The target is a Symplekin/Pta1 N-terminal domain-containing protein from Pentapetalae, possibly a single domain of it: MAGAPSDQALSLLAAANNHGDLAVKMSSLKQAKDILLSIEPSLAAELFPYLVELHSSPETLVRKSLIDAIEEIGLKALEHSSVFMPVLLALLKDVEPSVARQSIVIGTNFFCSVLEELALQIYSIWLNHVL

The starting design is an 89-residue minibinder: MSEELFEKILKIARKKAEEALEKNPELFKKFLKKIEGAKTVEEIVKVAKEHLYSLEKKEDIINFYEFIYSFLKEAKEEIEKEKEEEEEE

Computed backbone of the complex, before any changes:
């Protein structure tokens, strides 16, 4: 039986972390990302801890693909930024310079977006008190 | 009430910037001067974004991200407290 999309994404994240073949790891992560972007946001959020676990992958390419996934998923789920920010901080300090550089590029946009979201939240609270 | 929240958030930003200044004086000295005159959270956010985009050295960028994360963590806690107080009415 094909599992529910969220079960499918979980299996793909496990493969991205544990499979012996790098090409399968990369394909699995790409597919898991697509599912996480397409399903109910609250269900996707339950899987974010398994997604970000990949920052510890020994495969440089998997860690780089994770950064791309965080950008796509995280910018659509800024209310869950507390899951992604510490992971991006870890990746900024990655031993591989290409991972750290990618984290700087994507992290700049992500951190700025979270700051903008904070400002909007505070403004929204202010409007509720004025109106 | 929302003015009190603004003041709390501004205080957090200054506190975190002063803590960061101790570790990274050159990185945070100019930034702290710019936010000392800020009257709104939007002004602090704008200054922070401009400062981040001006940084070229990897270590400076990392240290500024650590400041942003530390500020956002504490600021979100204050926002959640404010929301909880409103819901209890």
């Amino acid at each position: 039986m094909a599992g529910a999309p969220s079960d499918q994404a979980l299996s793909l994240l496990a493969a991205a972390n544990n499979h012996g073949d790098l090409a399968v790891k990369m394909s699995s992560l790409k597919q898991a990302k697509d599912i996480l972007l397409s399903i109910e946001p609250s269900l996707a959020a339950e899987l974010f801890p398994y997604l970000v676990e990949l920052h510890s992958s020994p495969e440089t390419l998997v860690r780089k693909s994770l950064i791309d996934a965080i950008e796509e998923i995280g910018l659509k789920a800024l209310e869950h930024s507390s899951v992604f920010m510490p992971v991006l901080l870890a990746l900024l300090k990655d031993v591989e310079p290409s991972v750290a550089r990618q984290s700087i590029v994507i992290g700049t946009n992500f951190f700025c977006s979270v700051l903008e979201e904070l400002a909007l939240q505070i403004y929204s609270i202010w409007l509720n008190h004025v109106l | 009430m929302s003015e009190e929240l603004f003041e709390k958030i501004l205080k957090i930003a200054r506190k975190k910037a002063e803590e960061a200044l101790e570790k990274n004086p050159e990185l945070f000295k100019k930034f702290l001067k710019k936010i000392e005159g800020a009257k709104t959270v939007e002004e602090i956010v704008k200054v922070a974004k401009e400062h981040l985009y001006s940084l070229e050295k990897k270590e400076d960028i990392i240290n500024f991200y650590e400041f942003i994360y530390s500020f956002l963590k504490e600021a979100k806690e204050e926002i959640e407290k404010e929301k909880e107080e409103e819901e209890e009415e």

The site is a helical, largely hydrophobic surface that runs from the target's Leu89 and Leu92 through Phe111, Leu115 and Leu118 to Ile122 and Trp126, bordered by the charged Lys93 and Glu116. The binder covers it with helices 1, 3 and 4. All structures and binding effects here are computed, and experiments might show otherwise. Each variant is built on the best design so far, called the template.

The first variant combines M1I, E42R, E66D and E82D. The binder's Met1 rests on target His129 and its Glu66 forms a salt bridge with target Lys93, while its Glu42 and Glu82 only graze the site. The predicted effect is detrimental. The bridge disappears, plausibly because aspartate has too short a reach, and Ile1 hardly meets His129, but neither loss is tested alone.

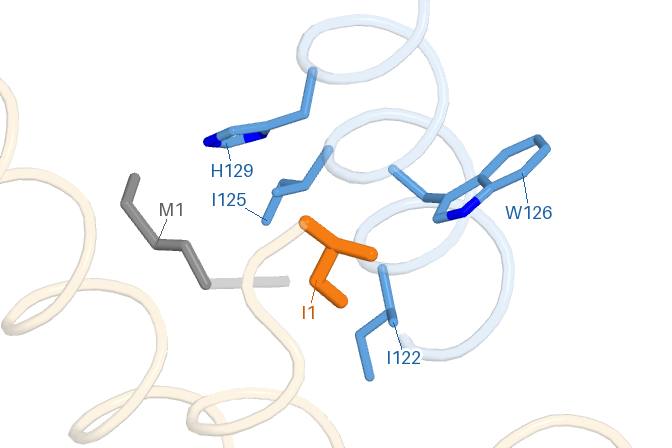
M1I near target Ile122, Ile125, Trp126 and His129, with the old binder laid onto the new pose, the old side chain gray, the new one orange and target residues blue. The close-ups each come from a single predicted structure, whose polar contacts are dashed; the description keeps to bonds found in a majority of the models.

Y53F and I68F alter the binder's Tyr53, which lies against target Thr108 and Cys112, and Ile68, which meets target Phe111 and Leu115. Following these substitutions, the binder is predicted to bind far more weakly. No reliable bound arrangement emerges. A ring at 68 may be too bulky, although the missing hydroxyl at 53 could also matter.

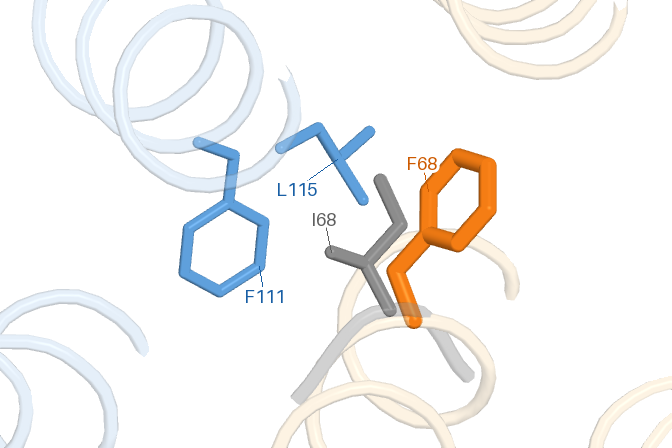
I68F beside target Phe111 and Leu115.

S2L, F6M, E42T and E86D come together. The binder's Ser2 and Phe6 touch target Trp126, Phe6 also touches target Ile122, Glu42 is marginal, and Glu86 hydrogen-bonds to target His129. Carrying all four, the modelled complex appears about as stable as the template's, and they are set aside. Leu2 keeps Trp126, Met6 keeps only Ile122, and the hydrogen bond goes. A new contact between binder Val41 and target Leu118 may compensate.

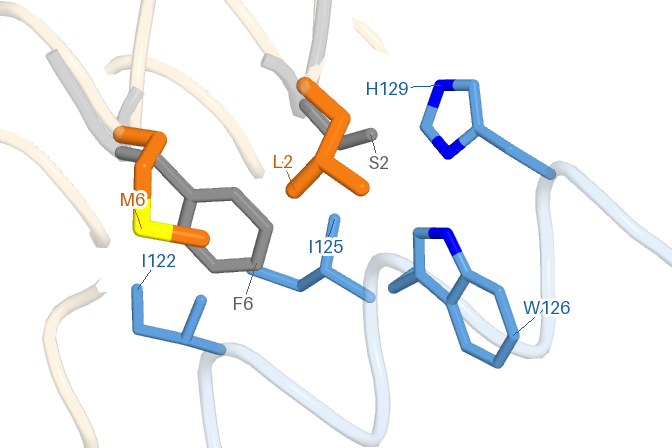
S2L and F6M with target Ile122, Ile125, Trp126 and His129.

A75Y and E82Q replace the binder's Ala75, seated on target Leu118, and Glu82, which skims target Ile125 and His129. The prediction is weakened binding. Tyr75 reaches target Ile122 and hydrogen-bonds to target Gln121, but the binder's Phe71 and Leu72 both lose target Leu115. The large ring may wedge helix 4 away from the hydrophobic centre.

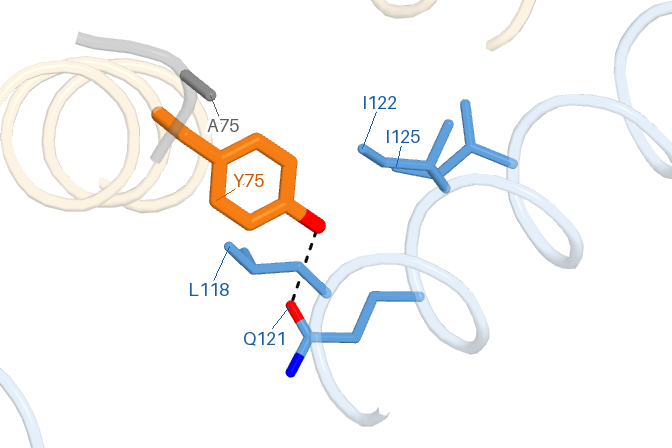
A75Y among target Leu118, Gln121, Ile122 and Ile125.

The next variant carries L5E, K58Y, Y65F and Y69M. The binder's Leu5 touches target Ile125, Lys58 touches target Ile104, and Tyr69 covers target Met85, Pro86 and Leu89. Tyr65 lies among target Leu89, Leu92, Gly107 and Phe111 and hydrogen-bonds to Ile104 and Thr108. Set against the template, this is a weaker predicted binder. Phe65 loses those bonds and Glu5 nearly leaves Ile125, which may outweigh a new bond from Tyr58 to the target's Leu92 backbone and Met69's added contact with Phe111.

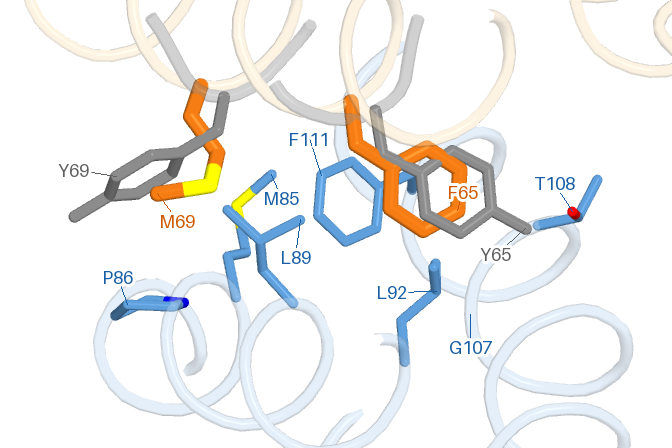
Y65F and Y69M with target Met85, Pro86, Leu89, Leu92, Gly107, Thr108 and Phe111.

I62F enlarges a binder residue that leans on target Leu92 and Lys93. With it in place, computed binding is about the same, and the template stands. The ring adds target Leu89, while the Lys93 salt bridge and a hydrogen bond from binder Lys76 to target Ser81 are lost. The gain and the losses may cancel.

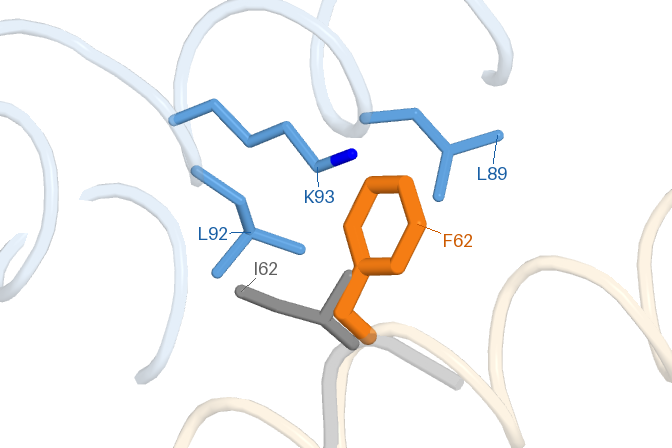
I62F beside target Leu89, Leu92 and Lys93.

I62V shrinks the same residue, and F71V removes a binder ring lying across target Leu115 and Leu118. The pair is predicted to be severely detrimental. Val62 retains only target Lys93, and Val71 has no lasting contact. Both valines seem too short to cover the target's leucines, though their shares of the loss are unknown.

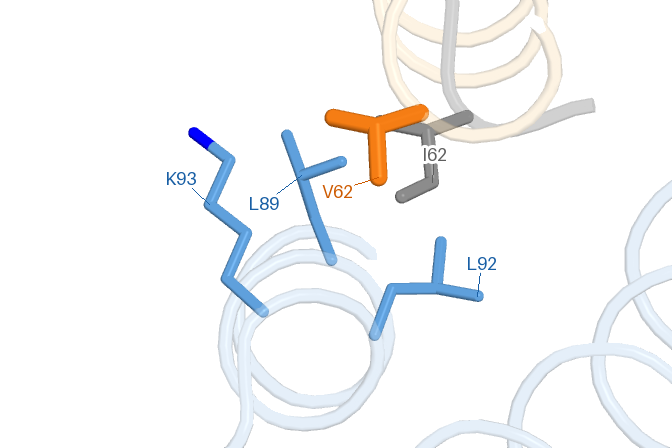
I62V beside target Leu89, Leu92 and Lys93.

L5D, V45P, L52I and F71L change four hydrophobic binder residues, which respectively touch the target's Ile125, Leu115, Thr108, and Leu115 with Leu118. After these substitutions, the binder is expected to bind far more weakly. It cannot be placed with confidence. Proline, which lacks a backbone amide hydrogen, could disrupt helix 3, but it is only one of four possible causes.

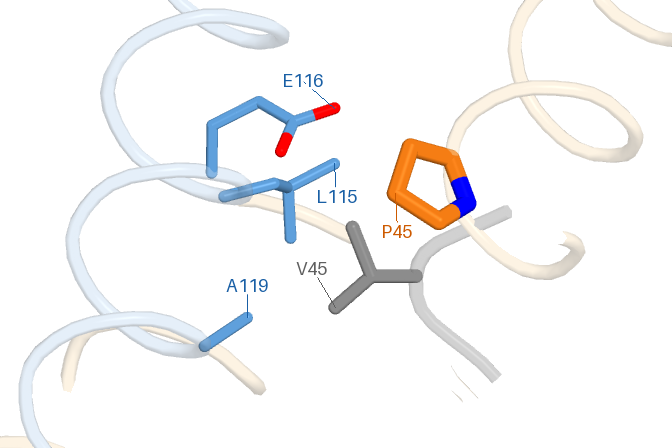
V45P near target Leu115, Glu116 and Ala119, with the variant laid onto the template's pose.

S2D, E42M, F71R and A75M replace the binder's Ser2 on target Trp126, its marginal Glu42, and its Phe71 and Ala75, which share target Leu118. Carrying them, the computed complex appears much less stable. Its geometry is too uncertain to assign contacts. On chemical grounds, a charged arginine facing leucines is a likely liability, as is extra bulk at 75.

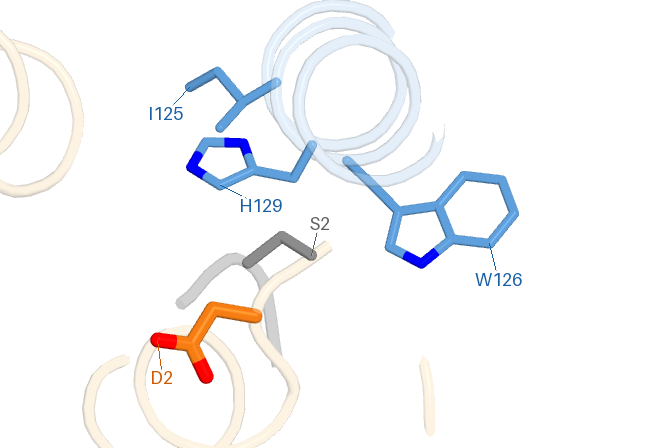
S2D near target Ile125, Trp126 and His129, with the variant laid onto the template's pose.

Y53R and E82Q replace the binder's tyrosine on target Thr108 and Cys112 and its glutamate near target Ile125 and His129. The prediction is improved binding, and this variant becomes the template. Both new residues only brush the target, while binder Tyr65 gains a hydrogen bond to the backbone of target Gly107. Arginine may suit this partly polar edge, but the contacts do not clearly explain the gain, and neither substitution is isolated.

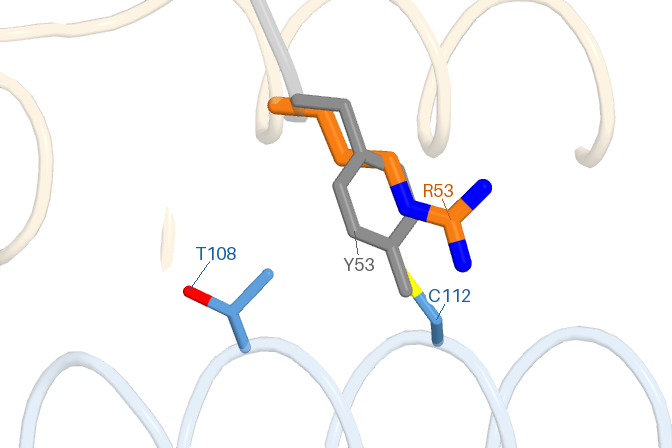
Y53R beside target Thr108 and Cys112.

A48V enlarges an alanine in the binder's helix 3 that scarcely reaches target Leu115. Set against the new template, the variant is a far weaker predicted binder. Val48 does make proper contact with Leu115, so added contact alone is a poor guide. The branched side chain may crowd the interface or strain its own helix.

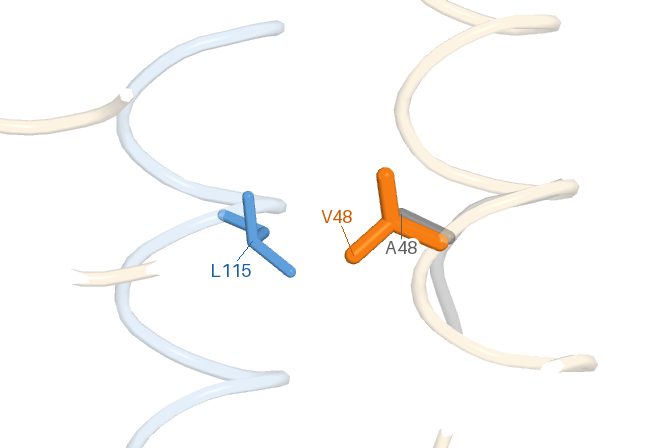
A48V beside target Leu115.

V45K and L72F alter the binder's Val45, on target Leu115 and Glu116, and Leu72, nestled among target Met85, Val114, Leu115 and Leu118. With both in place, predicted binding is far weaker. No dependable pose is found. Burying a charge beside Leu115 or overfilling the pocket at 72 could each account for this.

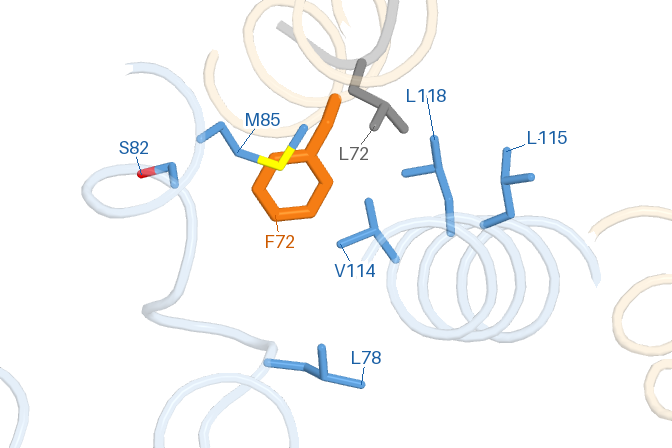
L72F among target Leu78, Ser82, Met85, Val114, Leu115 and Leu118.

F6I and V45M replace the binder's ring on target Ile122 and Trp126 and, again, its valine on target Leu115 and Glu116. The computed effect is strongly detrimental. Ile6 loses Trp126, and although Met45 keeps both partners, binder Lys49 no longer lies against Glu116. Since the earlier F6M variant sheds the same Trp126 contact without net cost, crowding at 45 is a reasonable, unproven suspect.

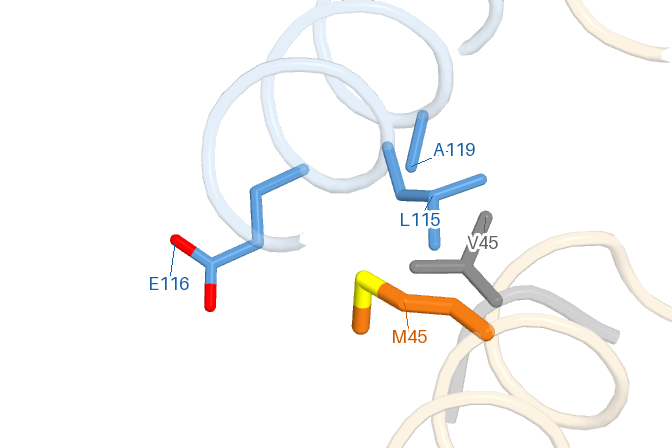
V45M near target Leu115, Glu116 and Ala119.

L72I reshapes the binder's leucine among target Met85, Val114, Leu115 and Leu118. Following this substitution, the binder is predicted to bind more strongly, and it becomes the template. Ile72 keeps the same partners, while binder Ile79 gains target Gln121. Moving the branch point without adding volume may let helix 4 settle more closely.

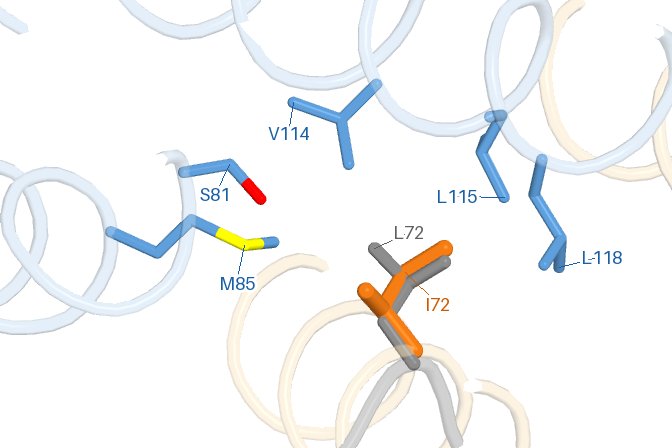
L72I among target Ser81, Met85, Val114, Leu115 and Leu118.

T40S and K58A change the binder's Thr40, a loop residue with no persistent target contact, and Lys58, which now hydrogen-bonds to the backbone of target Leu92. Carrying both, the modelled complex appears about as stable, and neither is kept. Ser40 stays clear of the target and Ala58 merely grazes target Ile104, suggesting that the lysine's bond is dispensable.

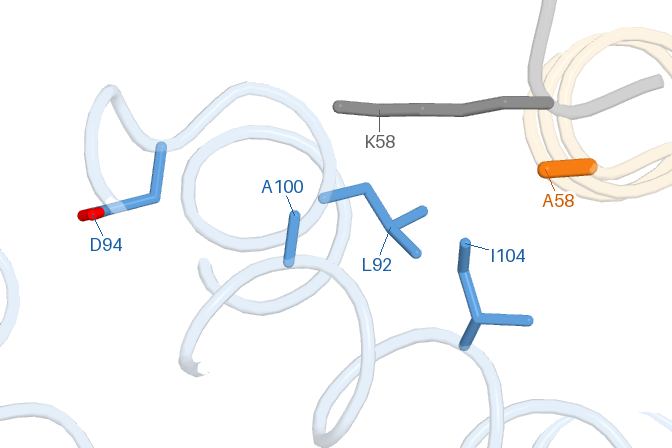
K58A with target Leu92, Asp94, Ala100 and Ile104.

Another variant joins S2M, K58A, Y65I and I72L. The binder's Ser2 touches target Trp126 and His129, Lys58 bonds to target Leu92, Tyr65 combines broad packing with hydrogen bonds to target Ile104 and Thr108, and Ile72 fills the pocket by target Val114. With these in place, predicted binding is stronger, and all four are adopted. Met2 lies on target Ile125 and His129, Ala58 barely reaches Ile104, and the restored Leu72 lacks target Met85. Ile65 meets target Leu92 and Phe111 without hydrogen bonds, and binder Tyr69 also gains Phe111. Better hydrophobic fit may repay the lost bonds, but no single substitution can be credited.

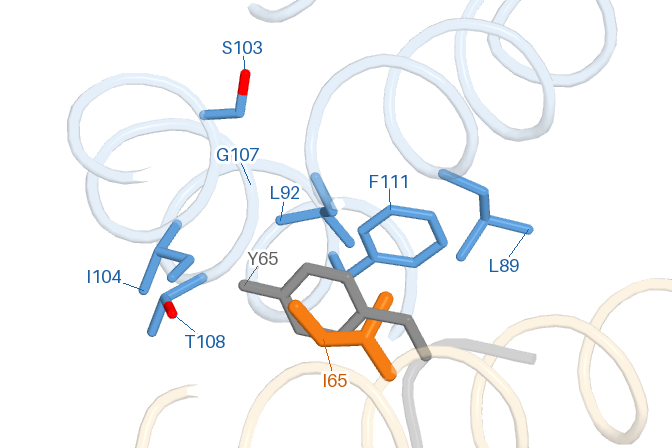
Y65I among target Leu89, Leu92, Ser103, Ile104, Gly107, Thr108 and Phe111.

This variant is the best overall and is predicted to bind far better than the starting design, from which it differs by S2M, Y53R, K58A, Y65I and E82Q: MMEELFEKILKIARKKAEEALEKNPELFKKFLKKIEGAKTVEEIVKVAKEHLRSLEKAEDIINFIEFIYSFLKEAKEEIEKQKEEEEEE

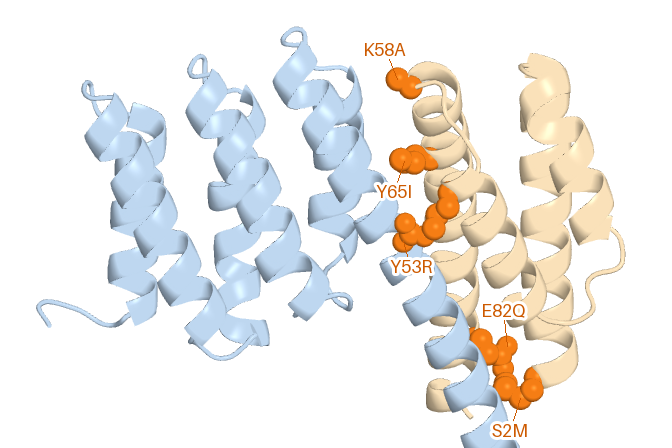
The final complex, with the target pale blue, the binder pale orange and side chains that differ from the start as orange spheres.

The predictions favor a continuous hydrophobic face with closely matched side-chain sizes. At its centre, the binder's Val45, Ile68, Phe71, Leu72 and Ala75 cover target Phe111, Leu115 and Leu118. Position 72 suits leucine or isoleucine, with isoleucine ahead in the only direct comparison. At one end, binder Ile62, Ile65 and Tyr69 cover the patch around target Leu89 and Leu92, and position 65 need not form hydrogen bonds. At the other, nonpolar binder residues 2, 5, 6 and 9 meet target Ile122, Ile125 and Trp126. Long charged side chains line the rim, where binder Lys49, Glu66 and Lys76 pair with target Glu116, Lys93 and Glu117, and binder Arg53 hydrogen-bonds to target Asn109.

The clearest substitution to avoid is valine for the binder's Ala48. Less certainly, because they occur only in combinations, the predictions disfavor added bulk at binder positions 45, 68, 72 and 75, a smaller side chain at 71, charge at 5, 45 or 71, and proline within helix 3.